Nanobody design against an SseB C-terminal domain protein

The target was the enhanced serine sensitivity protein SseB C-terminal domain-containing protein of Listeria monocytogenes, possibly just one domain of it. The site spanned several strands and the neighboring helices and loops, mixing hydrophobic and charged side chains.

Target sequence: FLEEEMLNIKSGEQLSIGLPENVPRLLENNLITYFEKNQKINSAYLLQILRRQRDKSLLLVVDFNGGEDEFQRMVRELEMSITTEDIFEVISLDTDFSKEITEGKTPIYNKQ

Starting nanobody (VHH): EVQLVESGGGLVQAGGSLRLSCVASGITVGRAILAWYRQPPGNERDWVATIVLDLTFYADSVKGRFTVSRDNAKNTLYLQMNSLEPEDTATYYCWDDVRRIWGQGTLVTVSS

Nothing was measured in the laboratory: every structure and every effect on binding was a computed prediction. Residues are numbered sequentially along each chain, not by an antibody scheme. All mutations were in the binder, and each variant was built from and compared with the working design, the best so far.

Variant 1. Carrying tryptophan in place of Arg31 and serine in place of Thr50, the nanobody was predicted to be a weaker binder than the starting design. In CDR1, Arg31 had rested against the target's Phe88, whereas tryptophan found no stable partner. In CDR2, serine kept threonine's contact with target Phe97. Binder Ile33 also lost target Phe88 and Glu89. Neither mutation could be blamed individually, and both were dropped.

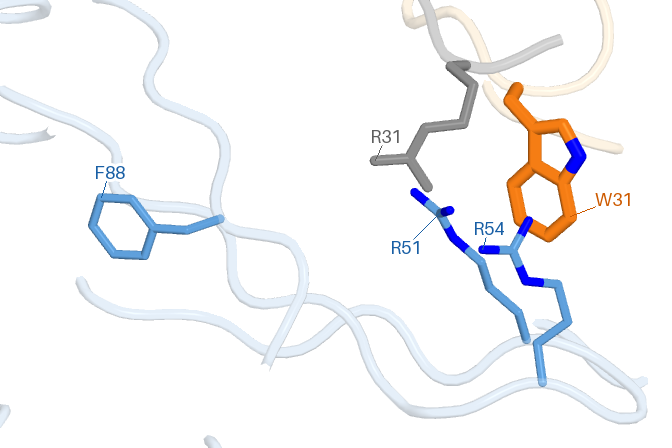
Tryptophan (orange) in place of Arg31 (gray), with target Arg51, Arg54 and Phe88 (blue). Only one of the repeated predictions is pictured each time, with dashes for its possible hydrogen bonds; the discussion ignores those that don't recur across predictions.

Variant 2. For methionine in place of Phe57, no effect on affinity was expected. This CDR2 phenylalanine had touched the target's Ile17, Phe97 and Ile101. Methionine, also hydrophobic but more flexible, exchanged Ile17 for Glu100, while binder Asp97 gained a hydrogen bond to target Thr95. The gains and losses seemed to cancel, and the working design was unchanged.

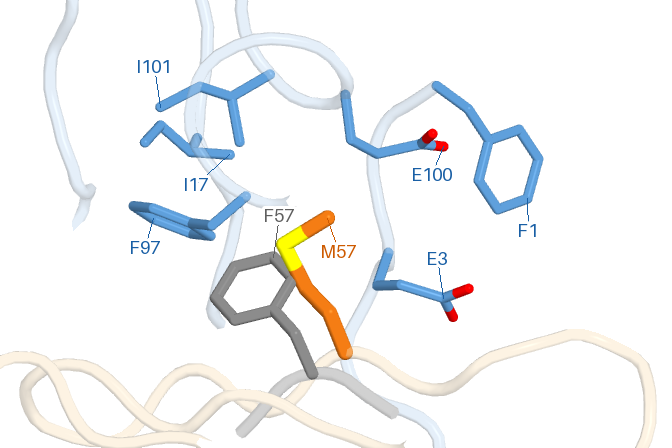
Methionine in place of Phe57, with target Ile17, Phe97, Glu100 and Ile101.

Variant 3. Swapping in histidine in place of Leu55 and proline in place of Arg100 left a much weaker predicted binder, with no reliable docking position. Leu55 in CDR2 had lain along target Leu15, Ser16 and Ile17, and Arg100 in CDR3 had formed salt bridges with target Glu68 and Asp94. Histidine is more polar than leucine, and proline lacks a charge and constrains the backbone, so either could have been responsible. Neither was kept.

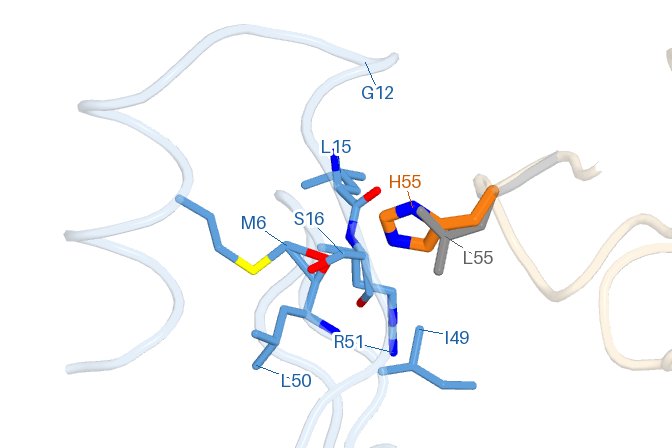
Histidine in place of Leu55, laid onto the earlier design's pose, with target Leu15, Ser16 and Ile49.

Variant 4. Isoleucine in place of Thr50 appeared, in the model, to impair binding severely and was discarded. Threonine had sat against the target's Phe97, but the variant could not be placed with confidence. An aromatic neighbor might seem to suit isoleucine; perhaps there was no room for the larger side chain, or the hydroxyl mattered.

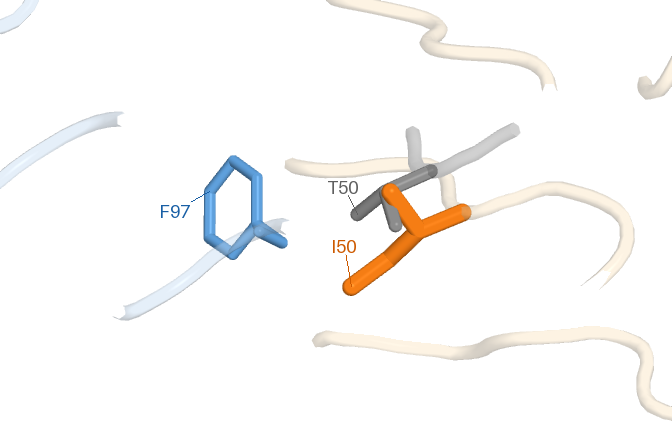
Isoleucine in place of Thr50, with target Phe97.

Variant 5. The effect of glutamate in place of Arg99 on predicted binding was neutral. This CDR3 arginine had only grazed target Glu68, Gln72 and Glu89, and glutamate made no lasting contact. Even a charge reversal near acidic residues was tolerated, presumably because the side chain contributed little in this design. Arg99 stayed.

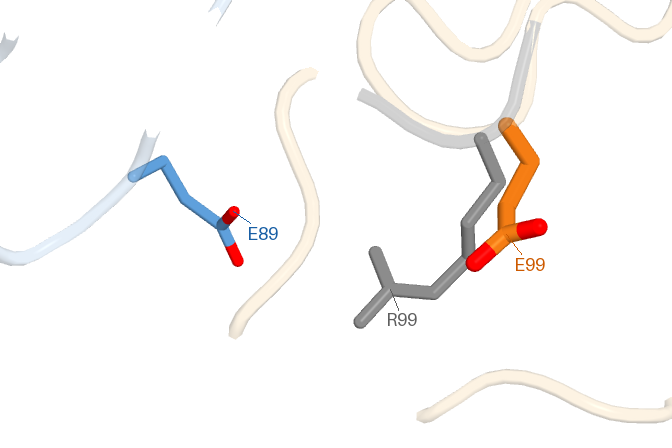
Glutamate in place of Arg99, with target Glu89.

Variant 6. For the binder carrying lysine in place of Ile33, the modelled association was strongly disfavored relative to the working design. Ile33 in CDR1 had nestled against target Phe88, Glu89 and Phe97, and with lysine no dependable complex emerged. Burying a charge among aromatic rings probably cost more than the nearby glutamate could repay. Isoleucine was retained.

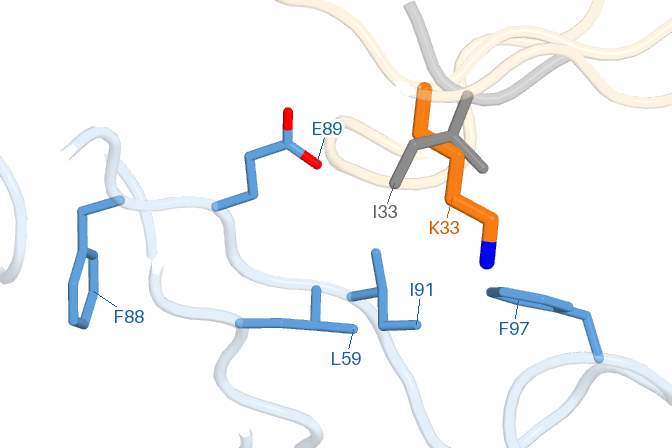
Lysine in place of Ile33, with target Phe88, Glu89 and Phe97.

Variant 7. With phenylalanine in place of Leu55 and asparagine in place of Asp97, the nanobody was predicted to bind more weakly. The ring kept target Ser16 but traded Leu15 and Ile17 for Ile49 and Leu50. In CDR3, Asp97 had brushed target Ile91, Thr95 and Phe97, and asparagine brushed only the first two. Altered packing or the lost charge could have explained the decline, and the pair was set aside.

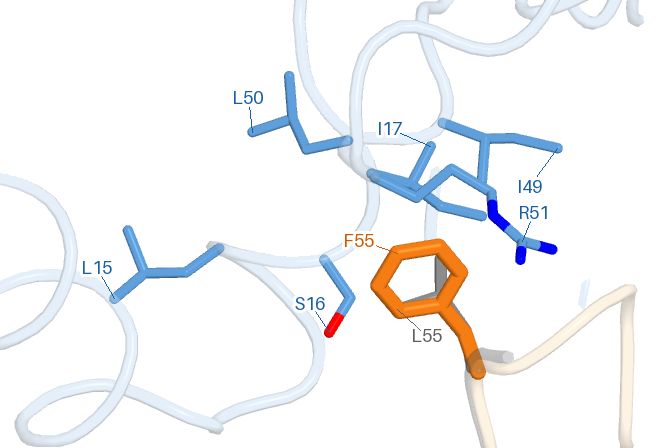
Phenylalanine in place of Leu55, with target Leu15, Ser16, Ile17, Ile49 and Leu50.

Variant 8. For methionine in place of Arg31 together with aspartate in place of Ile33, the expected effect on affinity was strongly detrimental. The original residues had shared target Phe88, with Ile33 also reaching Glu89 and Phe97; the variant had no credible binding position. A carboxylate on this largely hydrophobic patch, beside target Glu89, was a plausible cause, though methionine's part was not separated. Both were rejected.

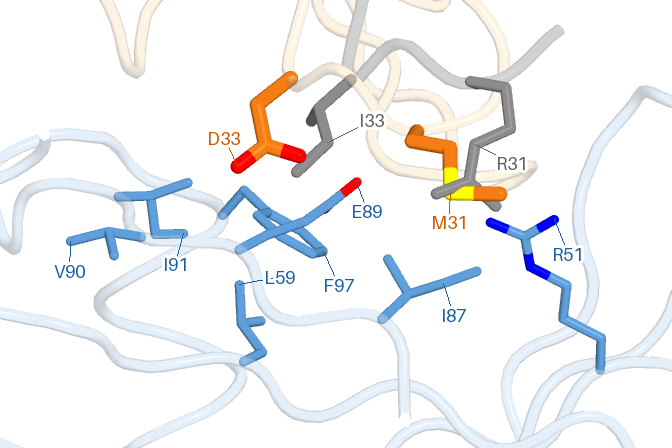
Aspartate in place of Ile33 and methionine in place of Arg31, with target Arg51, Glu89, Ile91 and Phe97.

Variant 9. Swapping in glutamate in place of Leu53 and methionine in place of Phe57 gave a stronger predicted binder, which became the working design. Leu53 in CDR2 had leaned on target Ile49 and Phe88, whereas glutamate formed a salt bridge with target Arg51. Methionine kept target Phe97 and exchanged Ile17 and Ile101 for Glu100. Binder Ile33 moved from target Phe88 and Glu89 to Leu59, and binder Val98 gained target Ile91. Since methionine alone had been neutral, the new charge pair was the likelier source of the gain.

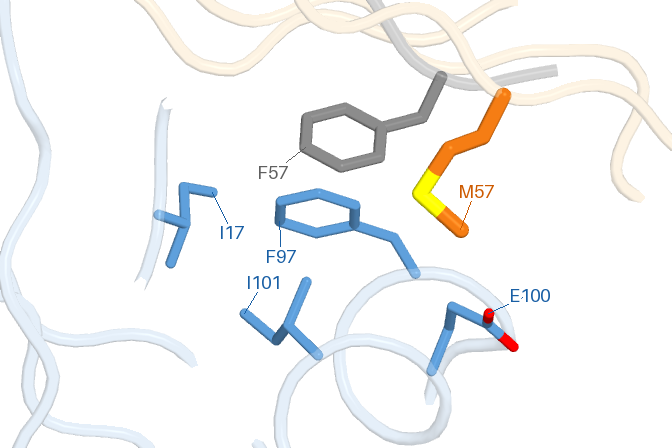
Methionine in place of Phe57, with target Ile17, Phe97, Glu100 and Ile101.

Variant 10. Tyrosine in place of Arg100 appeared to impair predicted binding greatly, and the model could not settle on a complex. Arginine had lain against target Glu68 and Phe71 while forming salt bridges with Glu68 and Asp94. An uncharged ring could not replace those bridges, which suggested that this acidic corner needed a positive partner. Arg100 was kept.

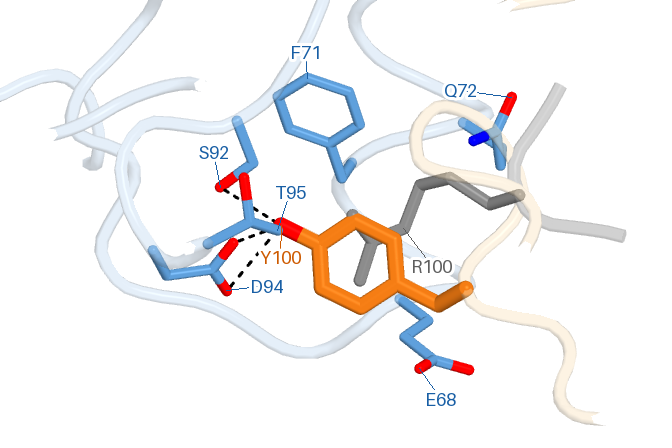
Tyrosine in place of Arg100, with target Glu68, Phe71 and Asp94.

Variant 11. The effect of tryptophan in place of Arg31 on computed binding was favorable, and it joined the working design. Arginine had by then formed a salt bridge with target Asp55. Tryptophan gave that up but packed against target Arg51 and Ile87 and added a backbone hydrogen bond with Arg51. The same mutation had found no partner in variant 1, so its value probably depended on context, here Thr50, Glu53 and Met57 in the binder.

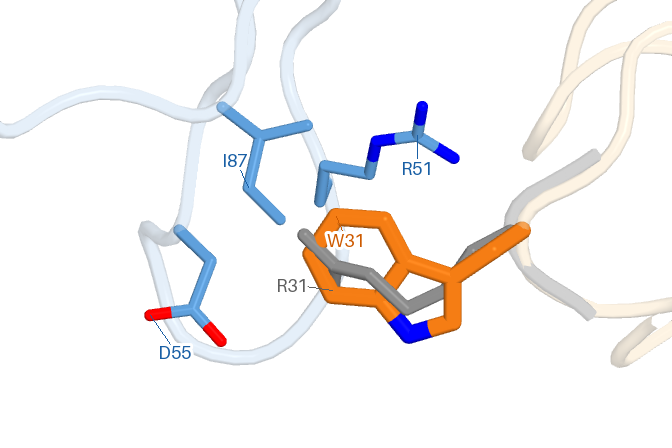
Tryptophan in place of Arg31, with target Arg51, Asp55 and Ile87.

Variant 12. For the binder carrying leucine in place of Glu53, the predicted association was less favorable than for the working design. Glutamate had formed salt bridges with target Arg51 and Arg52, while leucine only packed against Ile49, Arg52 and Phe88. The binder shifted: its Trp31 lost target Arg51 and picked up Lys56 and Phe88, and its Ile33 traded target Leu59 for Ile91. This single reversion supported a role for the negative charge in positioning the loops, and Glu53 stayed.

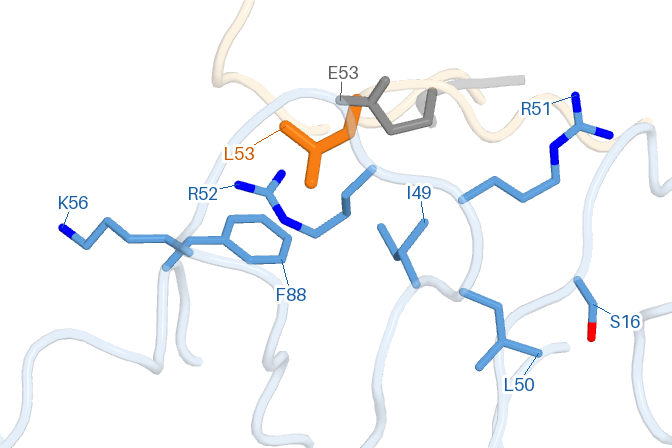
Leucine in place of Glu53, with target Ile49, Arg51, Arg52 and Phe88.

Variant 13. Carrying threonine in place of Val98, the nanobody was predicted to be a far weaker binder. This CDR3 valine had touched target Glu89 and Ile91, and threonine kept only Glu89. The two side chains are similar in shape, so setting a hydroxyl where a methyl had been, near hydrophobic Ile91, was the probable cost. Valine remained.

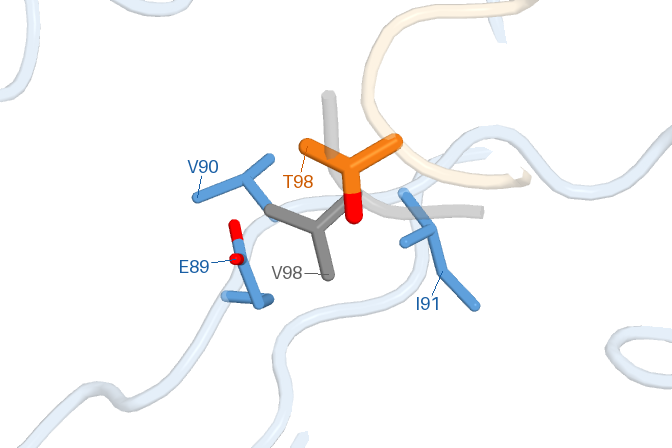
Threonine in place of Val98, with target Glu89 and Ile91.

Variant 14. For tryptophan in place of Glu53, a large loss of affinity was expected. The ring touched target Leu15 and Arg51 but could not reproduce the salt bridges to Arg51 and Arg52. Binder Trp31 lost its backbone hydrogen bond, and binder Val52 lost target Ile49. As with leucine, hydrophobic contact seemed a poor substitute for charge, and the mutation was dropped.

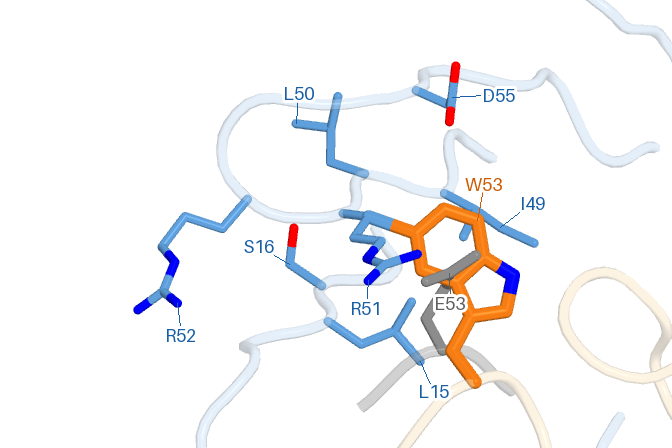
Tryptophan in place of Glu53, with target Leu15, Arg51 and Arg52.

Variant 15. Swapping in glutamate in place of Asp97 produced a stronger predicted binder and a new working design. Aspartate had scarcely reached target Ile91, Thr95 and Phe97. One methylene longer, glutamate packed against all three and hydrogen-bonded to Thr95. The extra reach apparently outweighed bringing its charge close to target Asp94.

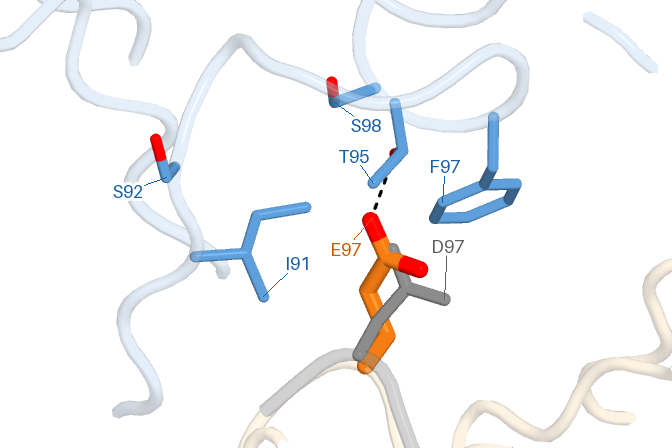
Glutamate in place of Asp97, with target Ile91, Thr95 and Phe97.

Variant 16. Arginine in place of Met57 appeared to have no effect on modelled binding. It kept methionine's contacts with target Phe97 and Glu100 and added a salt bridge to the latter. Binder Leu55 gained contact with target Phe97, while binder Val52 and Glu97 lost it. That exchange may have offset the new bridge, and methionine was retained.

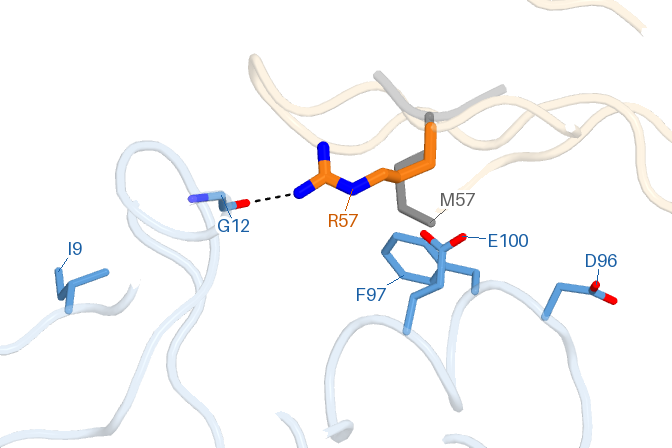
Arginine in place of Met57, with target Phe97 and Glu100.

Variant 17. The effect of proline in place of Thr50 and lysine in place of Arg100 on predicted binding was highly detrimental. Proline still touched target Phe97. Lysine kept the salt bridge to target Asp94 and hydrogen-bonded to Ser92, but lost Glu68 and Phe71. The binder moved, its Val52 losing target Ile49 and Phe97 and its Glu53 no longer packing against target Arg51, despite new contacts elsewhere. Backbone strain from proline or the loss of arginine's broad charged group could have contributed, and neither mutation was adopted.

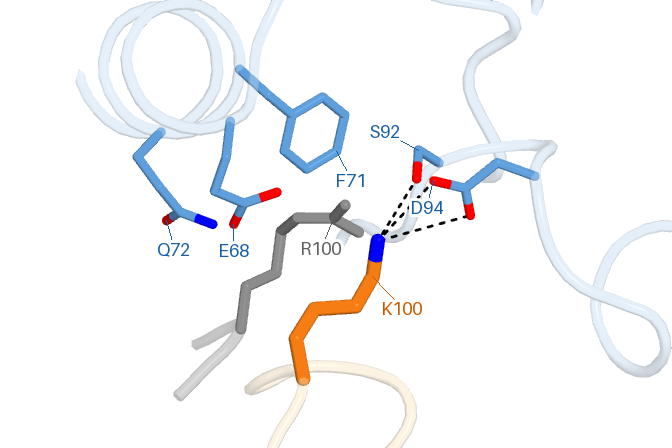
Lysine in place of Arg100, with target Glu68, Phe71, Ser92 and Asp94.

Variant 18. For the binder carrying glutamine in place of Ile33, the computed association was heavily disfavored. Isoleucine had packed against target Leu59 and Phe97. Glutamine kept Leu59 and hydrogen-bonded to Glu89 but lost Phe97. In line with the lysine and aspartate variants, a polar group seemed ill suited to this spot, and Ile33 stayed.

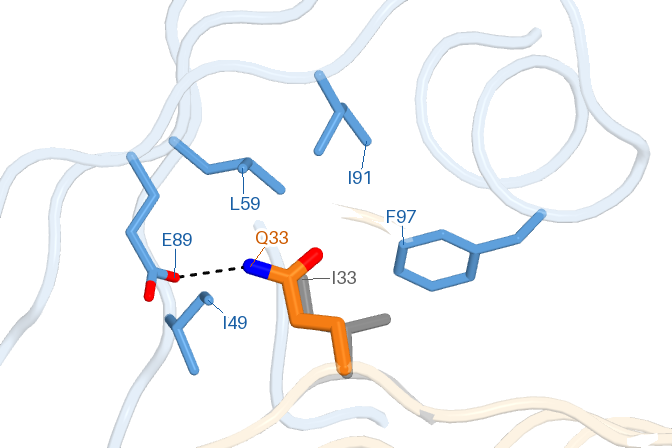
Glutamine in place of Ile33, with target Leu59, Glu89 and Phe97.

The best design overall was variant 15, which differed from the start by Trp31, Glu53, Met57 and Glu97. Its interface was modelled with confidence, and it was predicted to bind far better than the starting nanobody.

Final sequence: EVQLVESGGGLVQAGGSLRLSCVASGITVGWAILAWYRQPPGNERDWVATIVEDLTMYADSVKGRFTVSRDNAKNTLYLQMNSLEPEDTATYYCWDEVRRIWGQGTLVTVSS

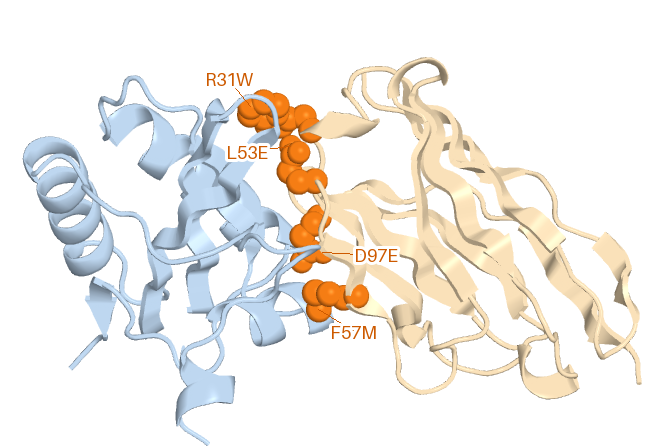
The final complex, with the target pale blue, the binder pale orange and the side chains that differ from the start as orange spheres.

Against this target, the predictions favored a hydrophobic center flanked by matched charges. At the center, target Phe97, Leu59 and Ile91 were best served by branched aliphatic side chains at binder positions 33 and 98, along with threonine at 50. Binder Val52 and Leu55 covered target Ile17. Glutamate at binder position 97 was preferred to aspartate, apparently for its reach to target Thr95.

On the basic flank, target Arg51 and Arg52 favored glutamate at binder position 53, and with that in place, tryptophan at 31 against target Arg51 and Ile87. On the acidic flank, target Glu68 and Asp94 favored arginine at binder position 100; every variant that replaced it fared far worse, though only tyrosine was tried alone. Binder position 57 accepted phenylalanine, methionine or arginine. Position 99 tolerated charge reversal early on, but its arginine formed a salt bridge with target Glu89 in the final model, so that freedom may not have lasted.

The predictions argued against polar or charged side chains at binder position 33, a hydroxyl at 98, added bulk at 50, hydrophobic residues at 53 and the loss of Arg100. They did not reward a new hydrogen bond or salt bridge when it came at the expense of packing on target Phe97.